The starting design was an antibody Fv directed at a peptidase C1A papain C-terminal domain-containing protein from Bdelloidea.

Target: MVLSVVSTEVIESLHAIKTKKLVQGSSARVYDCCQTIDDPFDCLKNLTGICRQSDYPDILRQCNPNQCTIYAKFDTINRLTSKSEMTMLSWIQDSTLWAGIDASAESFMLYDKGVYDVSNCEQTIWDHVIQIVGYGVEEGRPFWICKNSWGETWGEQGYIRIVRGKNMCGIATHVIQLDSKQTSGAIRSHNIISIYFLVLLVTMAAKMGDQFN

Starting design: VH: EVQLQESGPSLVKPSQTLSLTCSVTGDSDINTPWSWIRKFPGNKLEYMGYIGGPDYTNYHPSLKSRISITRDTSKNQYYLQLNSVTTEDTATYYCARNLVYYWGQGTSVTVSS VL: DIVLTQSPATLSVTPGDSVSLSCRASQSDEHSLHWYQQKSHESPRLLIKYFSILVSGIPSRFSGSGSGTDFTLSINSVETEDFGMYFCQQPDDETITFGGGTKLEIK

The two are predicted to dock like this:
Amino acid sequence: MVLSVVSTEVIESLHAIKTKKLVQGSSARVYDCCQTIDDPFDCLKNLTGICRQSDYPDILRQCNPNQCTIYAKFDTINRLTSKSEMTMLSWIQDSTLWAGIDASAESFMLYDKGVYDVSNCEQTIWDHVIQIVGYGVEEGRPFWICKNSWGETWGEQGYIRIVRGKNMCGIATHVIQLDSKQTSGAIRSHNIISIYFLVLLVTMAAKMGDQFN
Amino acid sequence: EVQLQESGPSLVKPSQTLSLTCSVTGDSDINTPWSWIRKFPGNKLEYMGYIGGPDYTNYHPSLKSRISITRDTSKNQYYLQLNSVTTEDTATYYCARNLVYYWGQGTSVTVSS
Amino acid sequence: DIVLTQSPATLSVTPGDSVSLSCRASQSDEHSLHWYQQKSHESPRLLIKYFSILVSGIPSRFSGSGSGTDFTLSINSVETEDFGMYFCQQPDDETITFGGGTKLEIK
């Protein structure tokens, strides 16, 4: 289920960047129709995108792909092969990222706040998926801002800051960016994507420690 | 609209330190990667490094021993220092935002005696 | 190291011609290649992201394509303001790499 949720969220955010409207997609449809051991994006490209959650609200345990109308789509699937967090930094300028990580450490399950930097997680396997939504630096420590799918009471209002530059828990090992072709000649400005995501996420992340108290 | 303008000396002597300033106007995000890039005679471009926040820097491996990138958030300014320059450091220097997406006007620097 | 090789080094054309500029990457697997234009006495500006996505405000006569390690910037019916330098660019492990550039000049 985490694969379906995060995969839906990456497409939702791509649509929101383009249209300035966040519409909840159906992770239930992704679950029913795109069961895979890795990522569902080739399957979703064949299905031409995702539907609204309101039009496909519940897991049916059978694929009814035409129950709803596609509202958000993507054109390209870029899979990171270099483990380069510099490449991820370039990619995040335009879109959120799908990332597999090793979340098996107890410290991940019990994560409350701060920049997550541990020594006992794997860099070659993954058992969990997160959405990388931003980045930042705190006291010389660069980090990724990641949305987890364990509810708003976990971590920093449902988010975790993971140290950047060390392939922490394999965060750079299984990374996917989606992008959407406009017509030739019409592509959204980088300024628009930065303003949208940085205002929403950096303000929340920067104030979590202060505002929560 | 964010605007970037480089400034500094146009002539520097060999073995000295090149110091440049990038002045930013408009909205800026402290966490956005702010880069320095240079263009050599002959039109070759070289990424030099970035600063992403007040304390974090990334430098091109060939420059690590003599480059420093810093910032002053109160002035909305970014600084490049390149130590021990030679004539091979003669170039036009640019600052850029979002790594190398949006470039400033550039400033020409000649290293000669 | 990743090397971006641009060809030709110089391309002389008459306004109205259609042209293609080549960028070859030494390693294939990422769609992170961007194209920049630098006109005389101007700073570089981003034209195309991810080998084929045209940046907002760039004329539709520009397009990009590519597969594997071979990428092409195309200009359909070159205009006089199009003359200048063109660079491809992509990230590398710990750095960023630019191609050597193609000069587009009037014949």

All outcomes were predictions drawn from modeled target–binder complexes, and no structure or affinity was measured. HC and LC mark the binder's heavy and light chains, each numbered sequentially; residues without either label belong to the target.

The Fv sat across the helical stretch from Met86 to Asp94, which both CDR3 loops contacted. HC CDR1 and CDR2 reached the strand carrying Tyr135 and Val137, while LC CDR2 lay against Trp91, Asp94, Gln177 and Asp179.

## Trial 1: LC D29V/I53T

LC Asp29 in CDR1 had no stable target contact, and LC Ile53 in CDR2 packed against Lys181. The D29V/I53T variant was predicted to bind more weakly than the starting design. LC Val29 made no lasting contact, while LC Thr53 hydrogen-bonded to Asp179. The pose shifted, trading hydrogen bonds at Val137 and Ile187 for others at Ser82 and Thr87. Neither mutation could be blamed individually.

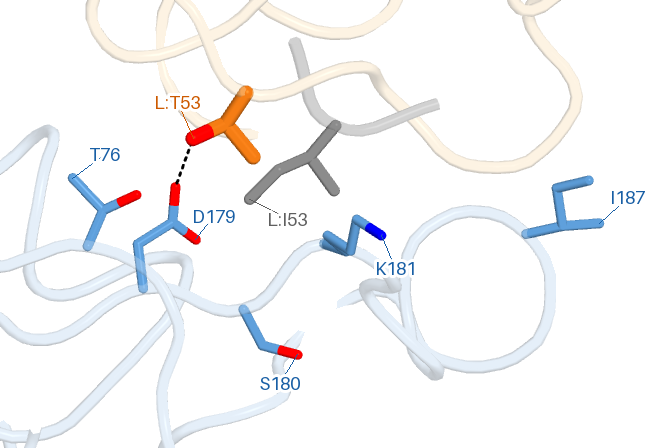
LC I53T near Asp179 and Lys181, with the old side chain gray, the new one orange and target residues blue. Each close-up shows one of several predicted models, with close polar atoms joined by dashes; only those that persist from model to model count as bonds in the text.

## Trial 2: HC I30T

HC Ile30 in CDR1 made no persistent target contact. Relative to the working design, still the starting sequence, I30T weakened the predicted association. The threonine also stayed clear of the target, but neighboring HC Asn31 lost its contacts with Gly136 and Val137, suggesting that the isoleucine had supported the loop.

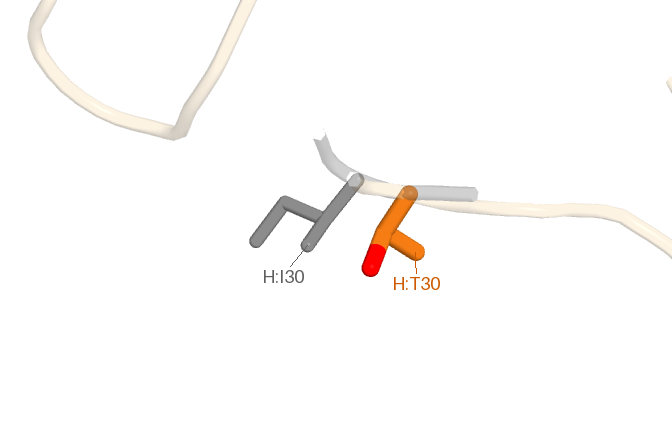
HC I30T, with no target residue close enough to be drawn.

## Trial 3: HC Y101E

HC Tyr101 in CDR3 packed against Gln93 and Asp94 and hydrogen-bonded to the latter. Per the model, Y101E probably lowered affinity sharply. No reliable pose emerged, but a carboxylate beside Asp94 would be expected to repel it.

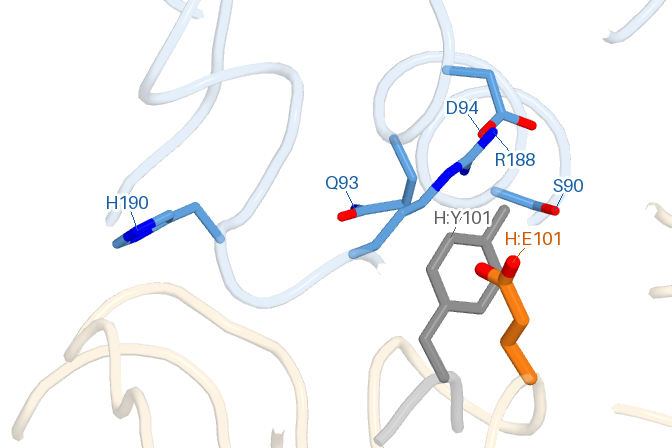
HC Y101E near Gln93 and Asp94.

## Trial 4: LC P91E

LC Pro91 in CDR3 rested against Met86 and Thr87. When introduced into the binder, P91E severely impaired predicted binding. The complex could not be modeled with confidence; burying a charge against this largely nonpolar patch was a plausible cost.

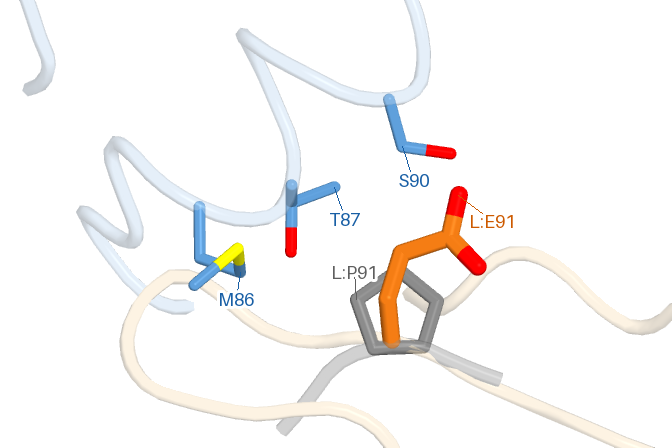
LC P91E laid onto the earlier design's pose, near Met86 and Thr87.

## Trial 5: HC N31Y and LC T95L

HC Asn31 in CDR1 touched Gly136 and hydrogen-bonded to the Val137 backbone, while LC Thr95 in CDR3 grazed Met86. The double variant was predicted to bind far more weakly than the working design. Its placement was uncertain, and either larger side chain might have crowded the interface.

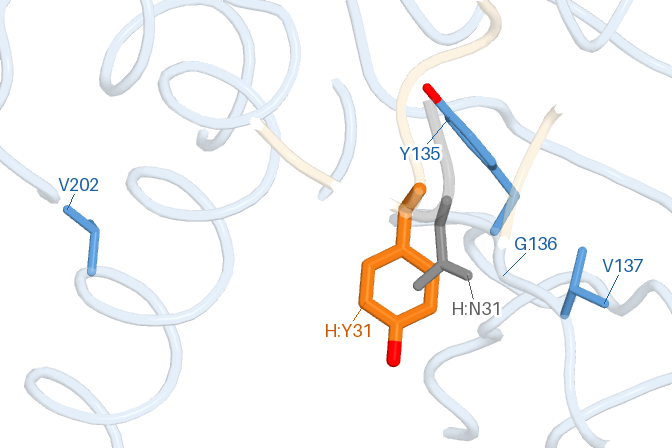
HC N31Y near Tyr135, Gly136 and Val137.

## Trial 6: LC P91F

This mutation replaced LC Pro91, which contacted Met86 and Thr87, with an aromatic residue. Relative to the working design, P91F greatly weakened the modeled association. No dependable pose was found. Phenylalanine preserved the nonpolar character but was probably too large for the space.

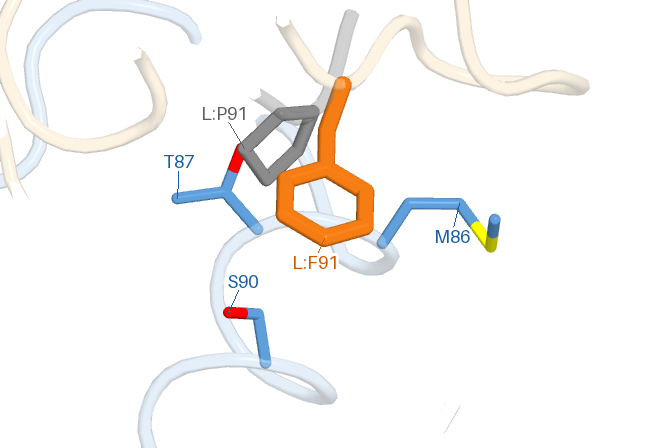
LC P91F near Met86, Thr87 and Ser90.

## Trial 7: LC L54P

LC Leu54 in CDR2 had no consistent contact with the target. Per the model, L54P probably boosted affinity, and the variant became the working design. The proline only brushed Thr183, and LC Ser56 lost its hydrogen bond and packing with Ile187. These contacts did not explain the gain, though proline may have stiffened the loop favorably.

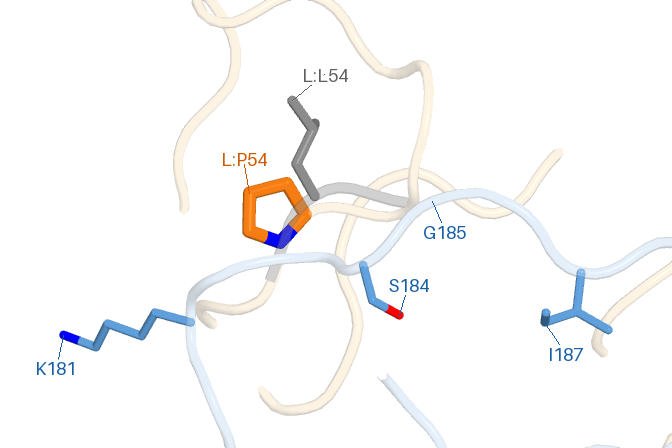
LC L54P near Lys181, Ser184 and Ile187.

## Trial 8: LC P91T

LC Pro91, still against Met86 and Thr87, was exchanged for a small polar residue. In the working design, P91T severely impaired predicted binding. Threonine kept both contacts, and LC Asp92 gained a backbone hydrogen bond to Ser84, but HC Leu99 lost its packing on Met86. The hydroxyl may have been poorly suited to this nonpolar cluster.

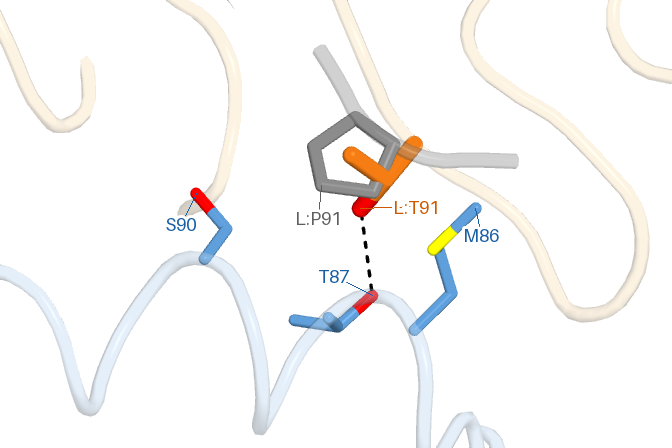
LC P91T near Met86, Thr87 and Ser90.

## Trial 9: HC N98D

HC Asn98 in CDR3 packed against Gln93 and hydrogen-bonded to it. The N98D variant was predicted to bind more weakly than the working design. Aspartate made only marginal contact with Gln93, although HC Tyr102 gained packing on Arg188. Losing the amide's hydrogen-bond donor and adding negative charge near Asp94 were both possible causes.

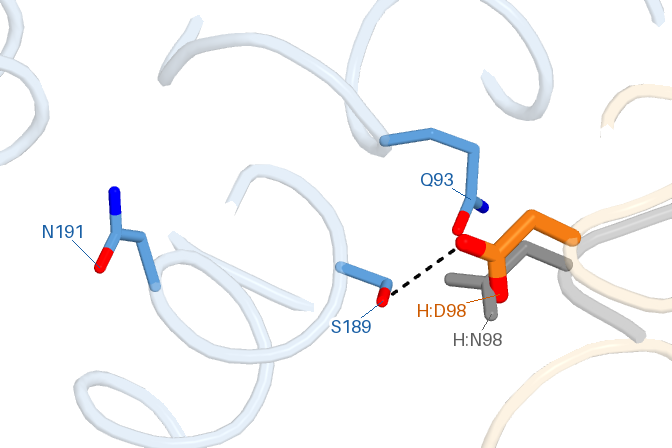
HC N98D near Gln93, Ser189 and Asn191.

## Trial 10: HC Y50V

HC Tyr50 in CDR2 packed against Met86 and Leu89 and hydrogen-bonded to Arg164. Relative to the working design, Y50V greatly weakened the predicted association. The variant had no well-defined pose. Valine was presumably too short to cover the hydrophobic pair, and it had no hydroxyl to offer Arg164.

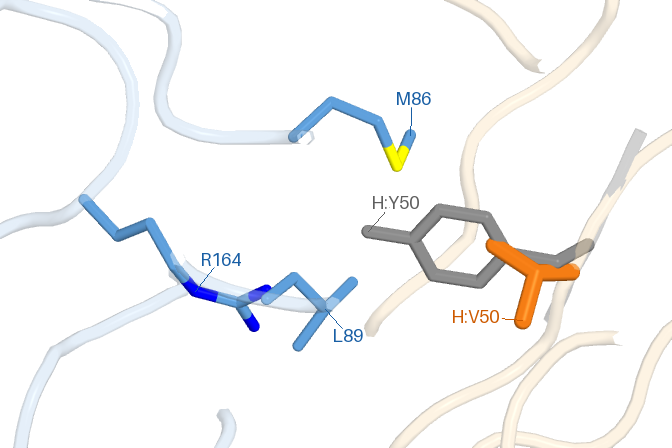
HC Y50V near Met86, Leu89 and Arg164.

## Trial 11: HC Y56L

HC Tyr56 in CDR2 lay against Val137 and Pro142. Per the model, Y56L probably lowered affinity steeply. No trustworthy complex was obtained. Since leucine is also hydrophobic, the result suggested that this surface needed the reach or flat face of the ring.

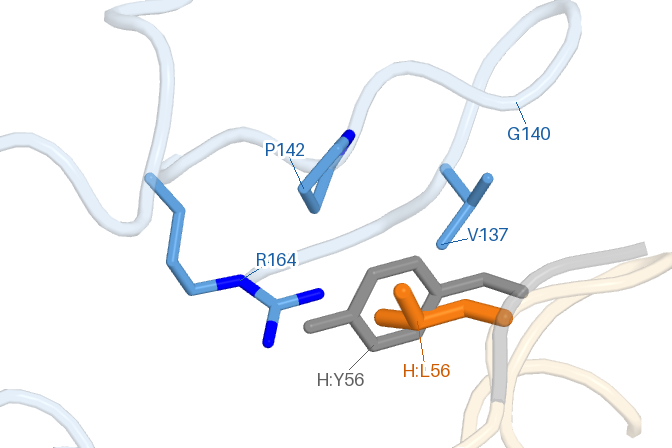
HC Y56L near Val137, Gly140 and Pro142.

## Trial 12: HC G52P

HC Gly52 in CDR2 made only glancing contact with Val137. When introduced into the working design, G52P impaired predicted binding. Proline did pack against Val137, so the loss may instead have come from the constraint its ring placed on the loop backbone.

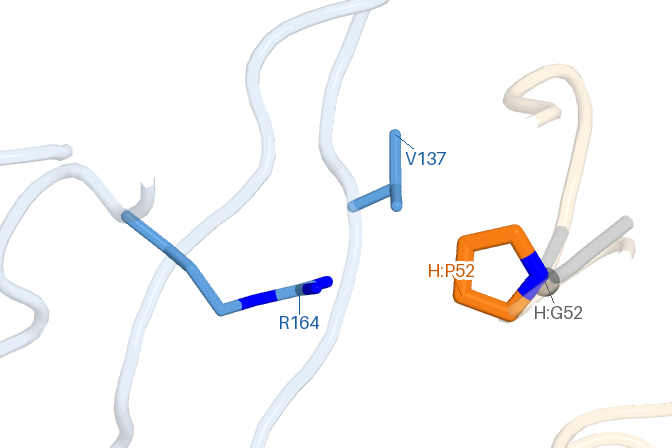
HC G52P near Val137 and Arg164.

## Trial 13: HC Y101R

In the working design, HC Tyr101 packed against Asp94 and hydrogen-bonded to it. The Y101R variant was predicted to bind more tightly and was carried forward alongside LC L54P. Arginine formed a salt bridge with Asp94 and a hydrogen bond to the Ser90 backbone. LC Lys49 gained a salt bridge with Asp179, while HC Pro33 lost its packing on Leu89. Together with Y101E, this pointed to a preference for positive charge opposite Asp94.

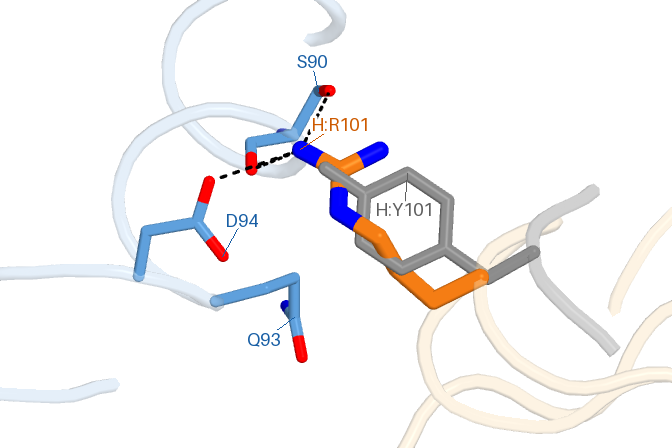
HC Y101R near Ser90, Gln93 and Asp94.

## Trial 14: HC N58Q and LC H31D

HC Asn58 in CDR2 lightly touched Met86, and LC His31 in CDR1 packed against and hydrogen-bonded to Asn78. Relative to the working design, the pair greatly weakened the modeled association. No pose could be assigned reliably. Disruption of the Asn78 contact was plausible, but the two mutations were not tested separately.

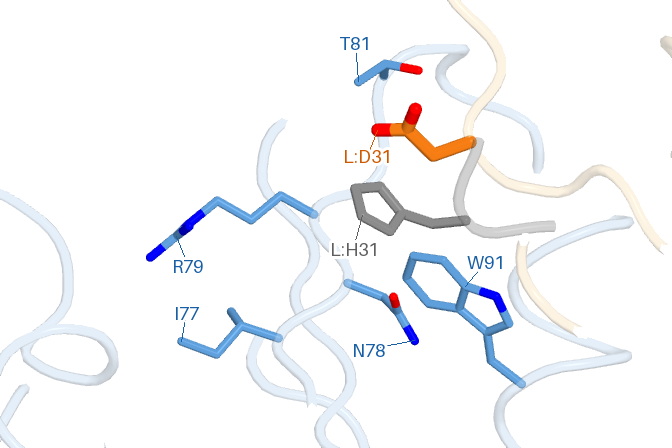
LC H31D near Asn78, Arg79 and Trp91.

## Trial 15: LC P91V

Here valine replaced LC Pro91 opposite Met86 and Thr87. Per the model, P91V probably left affinity about the same, and the working design was retained. Valine packed against Met86 only, and HC Tyr50 lost its hydrogen bond to Arg164. Valine resembles threonine in shape but lacks the hydroxyl, so the substitutions here together suggested a need for a small nonpolar side chain.

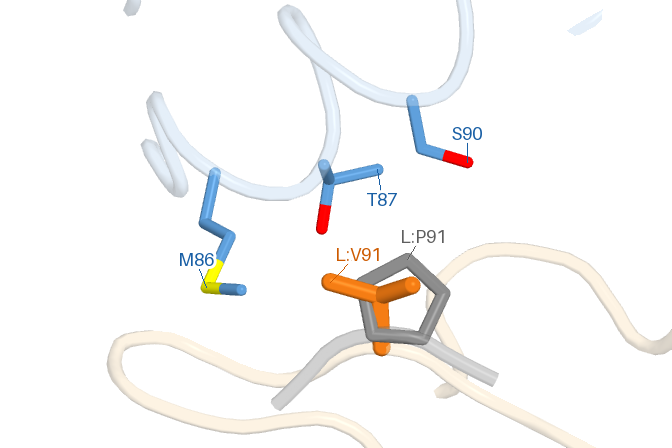
LC P91V near Met86, Thr87 and Ser90.

## Trial 16: HC G52L and LC P91V

HC Gly52 skimmed Val137, and LC Pro91 packed against Met86 and Thr87. When introduced together, G52L and P91V improved predicted binding, and both were kept. HC Leu52 packed against Tyr135 and Val137, while LC Val91 preserved both of proline's contacts. Because P91V alone had been neutral, the gain probably came from G52L, although a joint effect was not excluded. Leucine appeared to add hydrophobic contact without the backbone constraint of proline.

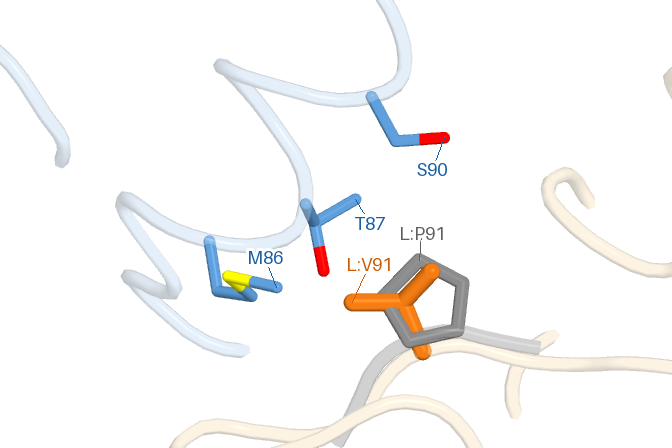
LC P91V near Met86, Thr87 and Ser90.

## Final design and target preferences

The best design carried HC G52L/Y101R and LC L54P/P91V. It was predicted to bind far better than the starting design, and its interface was modeled with confidence.

Final design: VH: EVQLQESGPSLVKPSQTLSLTCSVTGDSDINTPWSWIRKFPGNKLEYMGYILGPDYTNYHPSLKSRISITRDTSKNQYYLQLNSVTTEDTATYYCARNLVRYWGQGTSVTVSS VL: DIVLTQSPATLSVTPGDSVSLSCRASQSDEHSLHWYQQKSHESPRLLIKYFSIPVSGIPSRFSGSGSGTDFTLSINSVETEDFGMYFCQQVDDETITFGGGTKLEIK

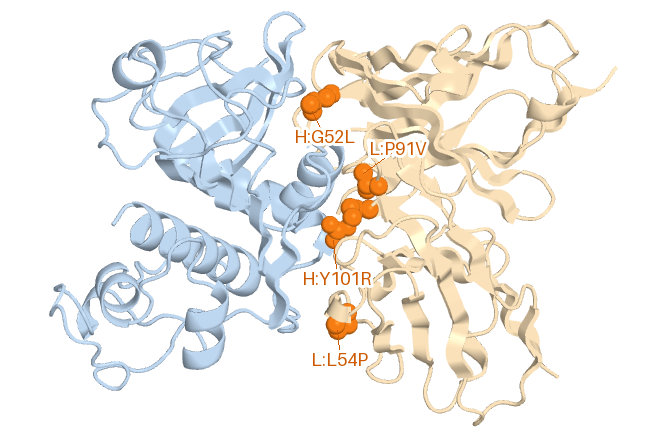
The whole final complex, with the target pale blue, the binder pale orange and side chains that differ from the start as orange spheres.

The predictions favored nonpolar coverage of two target patches. Around Met86, Thr87 and Leu89, this came from HC Tyr50, which also hydrogen-bonded to Arg164, from HC Leu99, and from a small proline or valine at LC 91. Across Tyr135, Val137 and Pro142, they favored the ring of HC Tyr56 and leucine at HC 52.

On the polar side, they favored a neutral amide at HC 98 for Gln93 and arginine at HC 101 for Asp94. LC Lys49 and LC Tyr50, which were never varied, engaged Asp94 and Asp179 in the final model. Outside the main contacts, proline at LC 54 and isoleucine at HC 30 were preferred, possibly for loop shape.

The predictions argued against acidic residues facing Gln93 and Asp94, charged, polar or bulky residues at LC 91, proline at HC 52, and smaller aliphatic replacements for HC Tyr50 or HC Tyr56.